# Tuning a nanobody against an actinomycete acyl carrier protein

Target, an acyl carrier protein from Actinomycetes: MTTTTVLDELRSMLVQVLDQYGLDDVEITRETSFHDDLGLESIDLVTLGSLLVEHYGEHVNLAAFLAELDIDRVIALTVGDLVDFVIARVA

Starting nanobody (VHH): QLQLVESGGGLVQAGGSLRLSCTASGSTDEMGWFRQGPGKEREFVASISWDDGRTKYVDSVKGRFTISRDNAKNTLYLQMNSLKSEDTAVYYCAALEWNPYYFGIHWGKGTRVTVSS

Predicted complex (target, then binder):
Amino acid sequence: MTTTTVLDELRSMLVQVLDQYGLDDVEITRETSFHDDLGLESIDLVTLGSLLVEHYGEHVNLAAFLAELDIDRVIALTVGDLVDFVIARVA
Amino acid sequence: QLQLVESGGGLVQAGGSLRLSCTASGSTDEMGWFRQGPGKEREFVASISWDDGRTKYVDSVKGRFTISRDNAKNTLYLQMNSLKSEDTAVYYCAALEWNPYYFGIHWGKGTRVTVSS
């Protein structure tokens, strides 16, 4: 499984989450921040977690991943960080 | 709904001290302080884990700021000593609320700290 493939899949999921805010055409890169760049709230992260489980299976648990991080890391989390997390769980 | 209320901000001369407080309306897991200076992005200042009391600080405040908590009062503190003009900012309390089924990031409204020379 490649970094590019996972990024494309996450981008598709993020478009679903962002569509409700009219932001589905925002550029999403590895450096894009969930909180600061996309403005995602706690409920949006729960939604994303559900999409991850739907697509990759129950071993890709976003809530468990976030629980291992300090608060500054959670707030600074980027799309690239999530790509790396998914690859580590599905590899 | 978890609510966070900061207090203790104000005007202080360089070299002075302030103590910020953040009272939570309910139980939290990890709490921290962030700040946003004039024309700057919000930045991490300090955090403390509710589980084991482990603390973390941004390098620019190490040795000057001390984060602590009072579990009985659901209150987070930031003791700020040896204040500098670059510490001027709105200070925000943040808290994580995690369990096996939910996760959330909660923010206070902020308290202003102005350090004059």

The site combined hydrophobic target residues (L45, L66, I71, V74, I75) with two acids, D70 and D72. Binder L96, F103, I105 and W107 covered the hydrophobic patch, while binder K56 formed salt bridges to both acids. Numbering is sequential along each chain, not an antibody scheme, and every replacement was in the binder.

All structures and binding effects here were computed, and confirming them would take experiments. Each trial was built on and compared with the baseline, the best design up to that point.

## The hydrophobic patch and its acidic border

Trial 1, E30→L/G32→L/F103→L, was predicted to weaken binding. Binder E30 and G32 had lain near target I71, and F103 against target L45 and L66. No reliable pose emerged, so crowding at position 32 was only one possible cause.

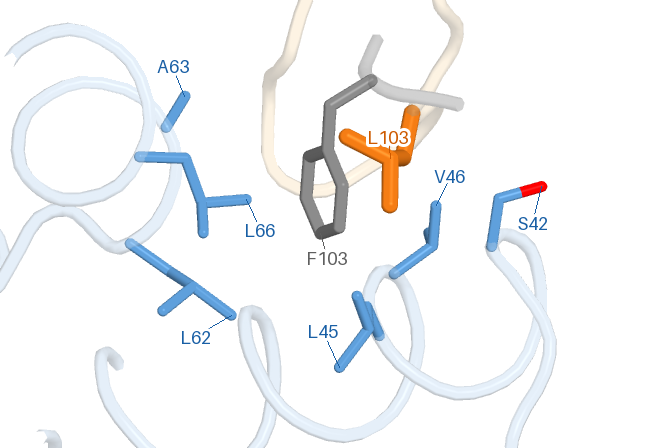
F103→L near target L45 and L66, with the old side chain gray, the new one orange and target residues blue. These views use one predicted model apiece and draw its polar contacts as dashes; a bond that most other predictions lack is treated as absent in the text.

In trial 2, E30→Q/K56→Y scored below the baseline. The variant could not be placed with confidence, but neutral tyrosine could not have kept lysine's salt bridges to target D70 and D72.

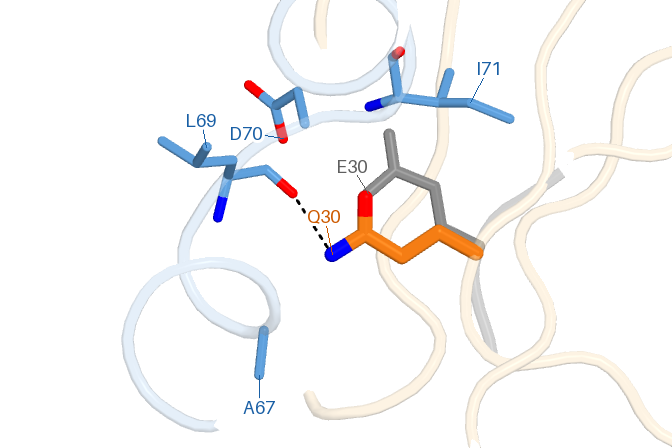
E30→Q beside target L69, D70 and I71.

Trial 3, E30→S/K56→Y/F103→I, was a poorer predicted binder. It removed the same positive charge, along with the ring resting on target L45 and L66. Its pose was too uncertain to reveal new contacts.

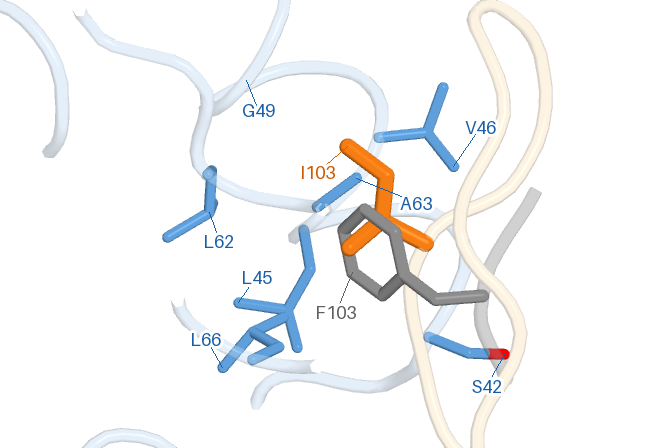
F103→I among target L45, V46 and L66.

Trial 4, M31→I/W98→Y/I105→H, was disfavored by the calculation. Of these residues, only I105 had made firm contact, with target V74 and I75. Polar histidine may have suited those greasy neighbors poorly, though there was no dependable pose to check.

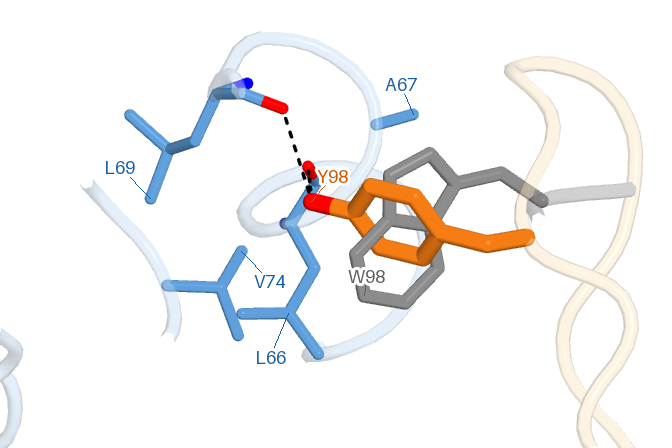
W98→Y near target L66, A67 and L69.

In trial 5, E30→Q/S49→N/N99→T was predicted to be advantageous and became the baseline. Binder E30 had held a negative charge beside target D70. Glutamine removed that charge, kept the packing and the hydrogen bond to the target I71 backbone, and added one to the L69 backbone. Binder positions 49 and 99 made no consistent contact before or after, so Q30 was the likeliest contributor, though it was not tested alone.

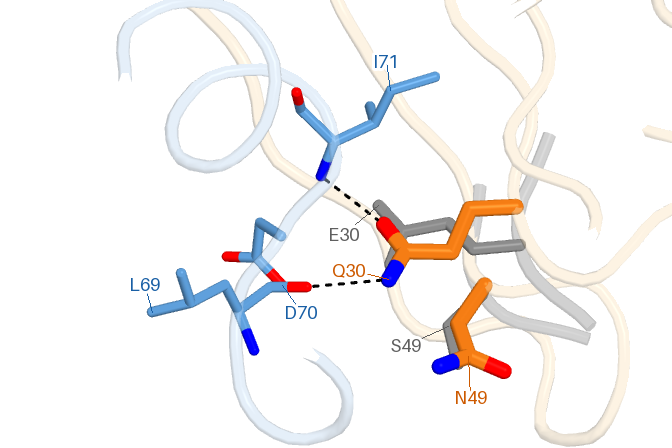
E30→Q and S49→N with target L69, D70 and I71.

## Around target D70, D72 and I75

Trial 6, Q30→R/K56→H/A94→F, scored far below the new baseline. Mostly neutral histidine was probably a poor partner for the target acids, and phenylalanine may have been too large where alanine had grazed target I71 and I75. No trustworthy pose was available to separate these effects.

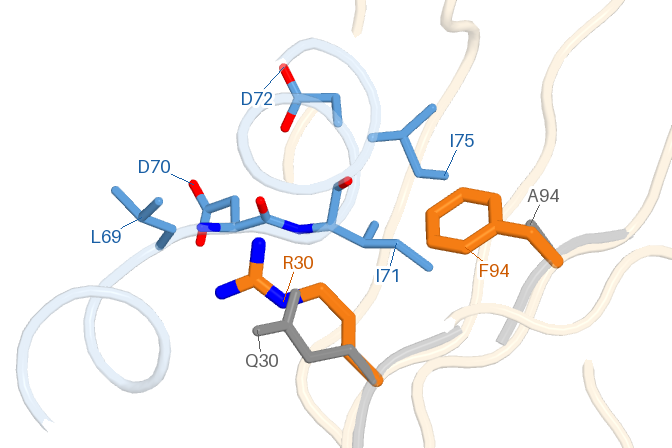
Q30→R and A94→F overlaid on the earlier pose, near target D70, I71 and I75.

In trial 7, G32→L/R54→K/K56→G was predicted to be severely damaging. In the baseline, binder R54 and K56 both paired with target D70. The new pose was unresolved, but glycine erased the side chain at 56, and leucine added bulk near target I71.

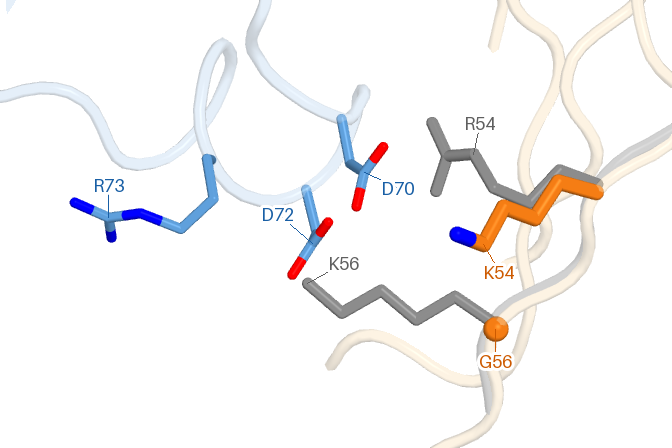
K56→G and R54→K on the earlier pose, facing target D70, D72 and R73.

Trial 8, K56→R/I105→Q, was a much poorer predicted binder. The nanobody docked differently: R56 paired with target D44, and Q105 left target H35, V74 and I75. Keeping a positive charge at 56 was not enough to preserve the binding mode in this combination.

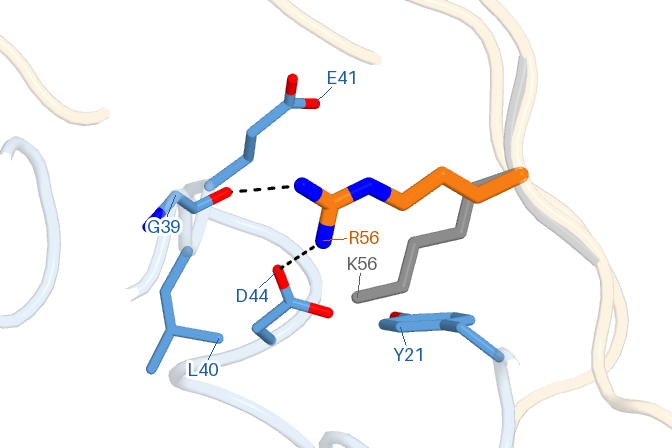
K56→R near target Y21, E41 and D44, with the old binder laid onto the new pose.

Trial 9, S47→R/A94→K/I105→V, was strongly disfavored by the calculation. Long, charged side chains replaced two small ones bordering hydrophobic target I71, and valine shortened the residue covering target I75. Either could have hurt, but the complex was not confidently modelled.

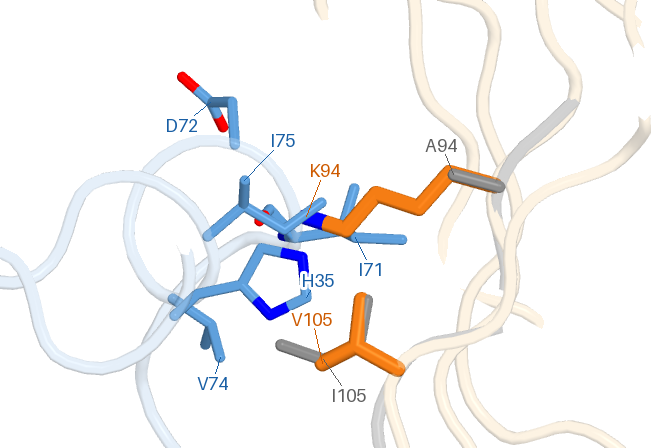
I105→V and A94→K on the earlier pose, by target H35, I71 and I75.

In trial 10, Q30→S/R54→K/K56→Y was predicted to weaken binding greatly. All three original residues had engaged target D70. Altering them together plausibly loosened that edge, and no convincing pose remained.

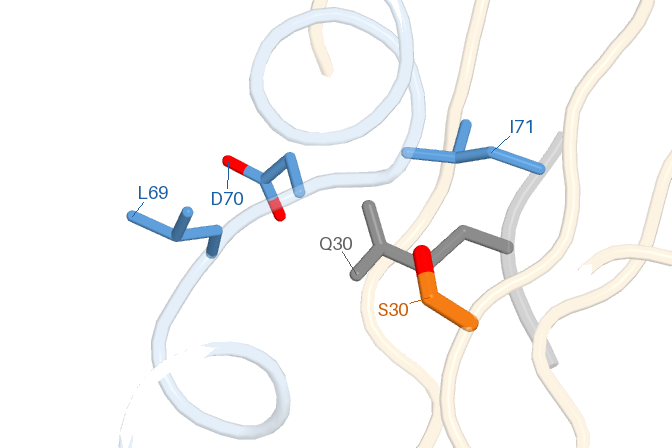
Q30→S next to target L69, D70 and I71.

Trial 11, R54→K/K56→Y/W98→L, scored below the baseline. Binder K54 lost its hold on target D70, and Y56 merely leaned on it, so the salt bridges from both positions were gone. L98 only brushed target A67, where tryptophan had packed.

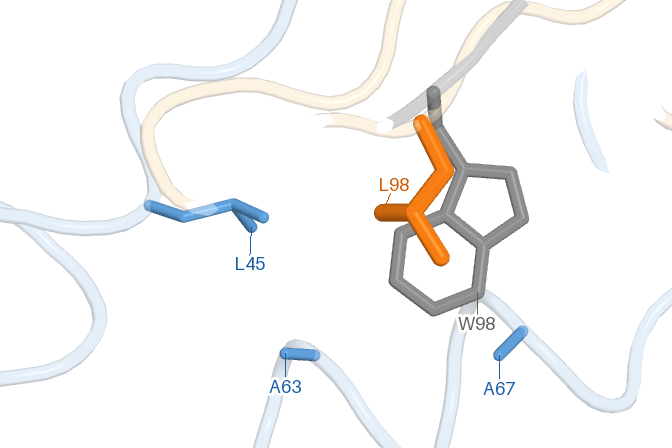
W98→L with target L45, A63 and A67.

Trial 12, R54→T/A94→K/Y102→R, was predicted to be highly damaging. It gave up an arginine paired with target D70 and a tyrosine lying on target S42, and again put a charge near target I71. Without a credible pose, the main cause stayed unclear.

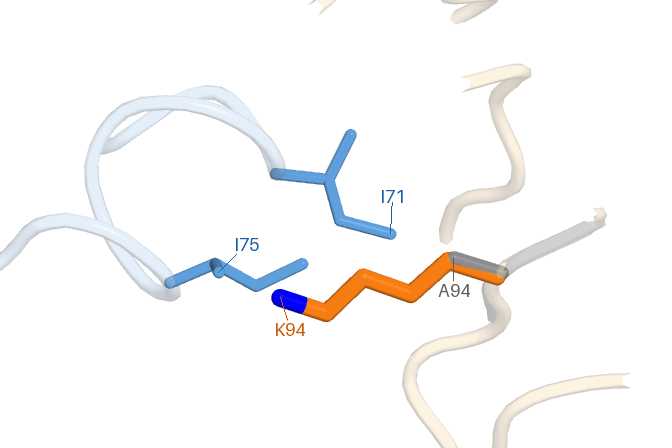
A94→K on the earlier pose, beside target I71 and I75.

## The CDR3 loop and its neighbors

In trial 13, W98→L/F103→Y/G104→R was favored by the calculation and was carried forward. Binder L98 reached target L66 as well as A67, Y103 packed against target I43, L66 and V74, and R104 met target S42. New backbone-to-backbone hydrogen bonds joined binder Y103 to target I43 and binder Y101 to target V46, although W107 lost its bond to target H35. The loop as a whole seemed to fit more closely. W98→L had also appeared in trial 11, a reminder that a combination's result need not apply to each member.

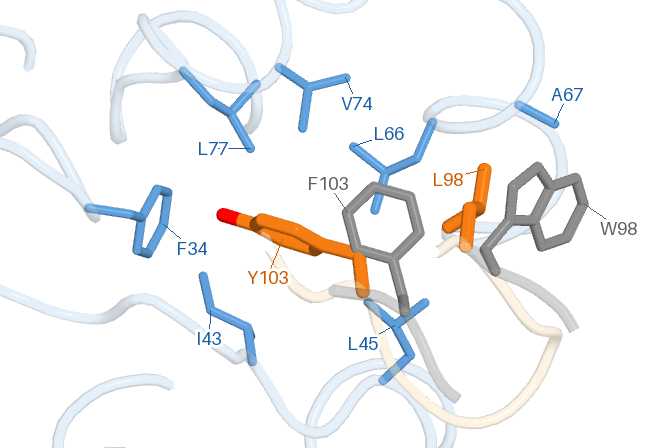
F103→Y and W98→L among target I43, L66, A67 and V74.

Trial 14, K56→Y/L98→I, was a poorer predicted binder than this baseline. I98 kept leucine's contacts with target L66 and A67, while the salt bridges from binder positions 54 and 56 vanished. That pointed toward the lost lysine without isolating it.

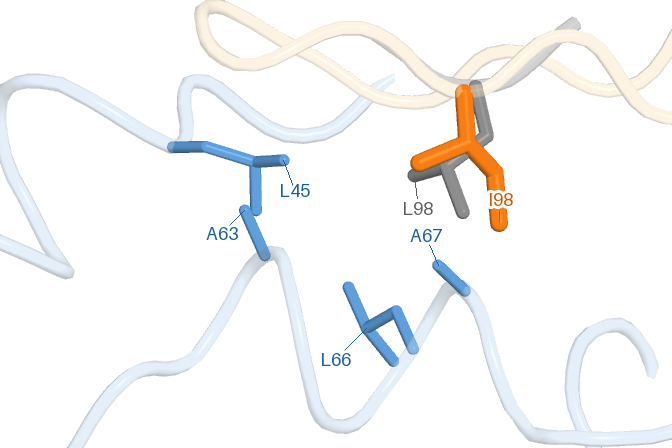
L98→I beside target L66 and A67.

Trial 15, G32→S/Y102→L/I105→V, scored far below the baseline. V105 still touched target I75 but no longer H35, and L102 settled on target S42. Elsewhere, binder K56 let go of target D70, and Y101 lost its backbone bond to target V46. Modest replacements had apparently disturbed both sides of the interface.

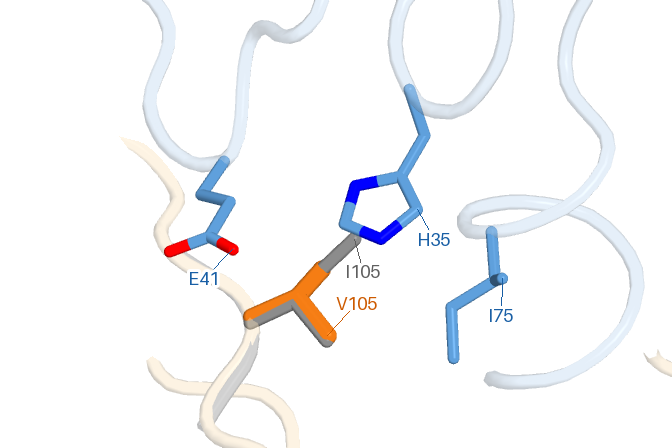
I105→V with target H35, E41 and I75.

In trial 16, G32→Y/Y102→M/Y103→V was predicted to weaken binding sharply. A ring at 32 may have crowded target I71, and valine may have underfilled the space by target L66 and V74. The pose was too doubtful to support either idea.

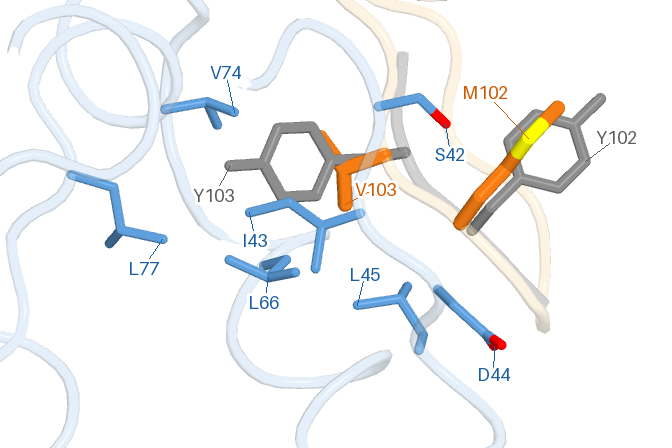
Y103→V and Y102→M on the earlier pose, near target I43, L66 and V74.

Trial 17, Q30→L/A95→E, was predicted to be damaging. Leucine, lacking an amide, lost the hydrogen bonds to the target L69 and I71 backbone. E95 stayed as marginal to the interface as alanine had been, though its charge could have carried a cost.

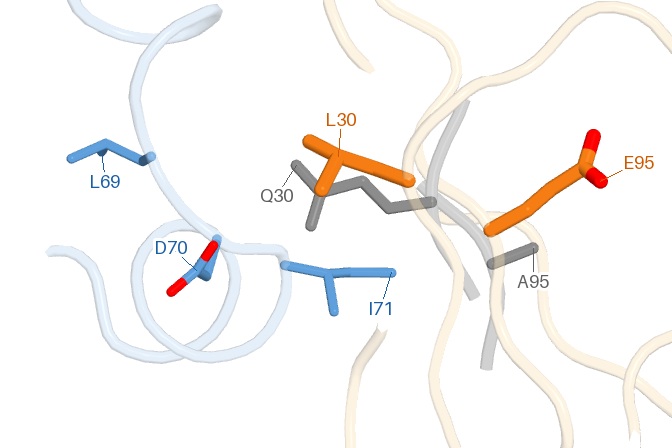
Q30→L and A95→E near target L69, D70 and I71.

Trial 18, Y101→N/Y103→I, was predicted to strengthen binding and became the baseline. I103 nestled against target L40, L45 and V74, and its backbone bond moved from target I43 to E41. N101 kept a backbone bond to target L45 but left V46, while binder R104 gained a salt bridge to target E41. The smaller side chains may have let the loop settle into a better position.

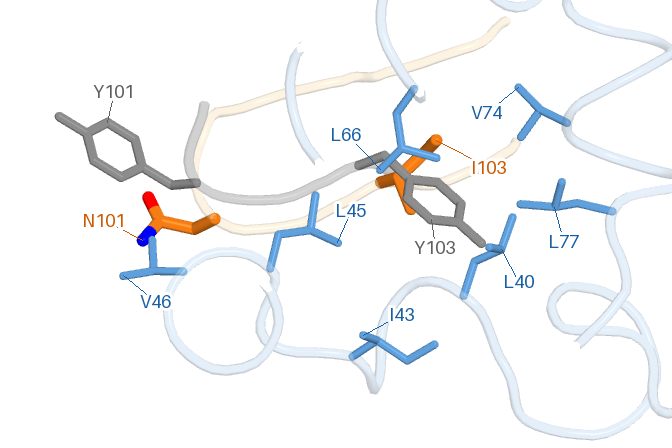
Y103→I and Y101→N among target L40, L45, V46 and V74.

In trial 19, Q30→S/K56→Y/L98→I was disfavored by the calculation. S30 bonded to the target I71 backbone but no longer to L69, Y56 made no salt bridges, and I98 only skimmed target L66. New hydrogen bonds from binder S47, N49 and R54 apparently did not compensate.

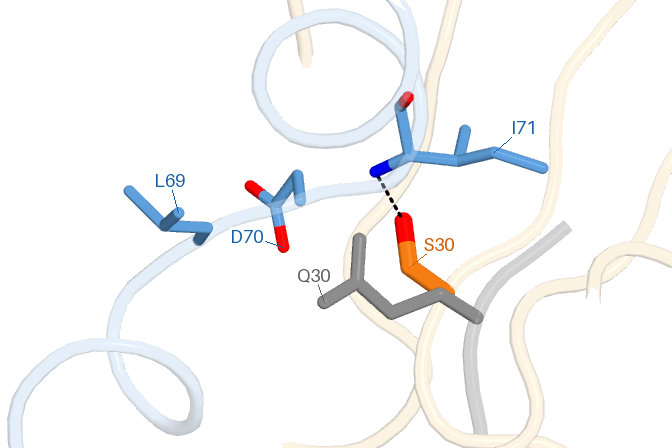
Q30→S alongside target L69, D70 and I71.

## What this surface wants

The best design came from trial 18 and carried E30→Q/S49→N/W98→L/N99→T/Y101→N/F103→I/G104→R. It was a far better predicted binder than the start, with a moderately confident modelled interface.

Its sequence: QLQLVESGGGLVQAGGSLRLSCTASGSTDQMGWFRQGPGKEREFVASINWDDGRTKYVDSVKGRFTISRDNAKNTLYLQMNSLKSEDTAVYYCAALELTPNYIRIHWGKGTRVTVSS

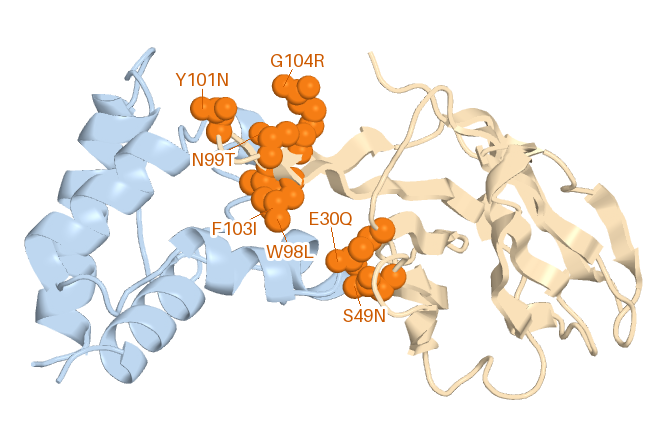
The whole complex, with the target pale blue, the binder pale orange and side chains that differ from the start as orange spheres.

At the acidic border, the predictions favored a neutral amide at binder position 30, bonding to the target backbone, and lysine at 56, bridging target D70 and D72. On the hydrophobic patch they favored aliphatic binder residues L96, L98, I103 and I105, with the rings of binder F34, F44 and W107 around target D72 and I75. Binder R104 supplied a countercharge for target E41, and the CDR3 backbone bonded to that of target E41 and L45.

The calculation disfavored every variant that replaced binder R54, K56 or I105, or enlarged G32 or A94 near target I71. Those replacements always came with others, so they are patterns to avoid rather than individually established effects.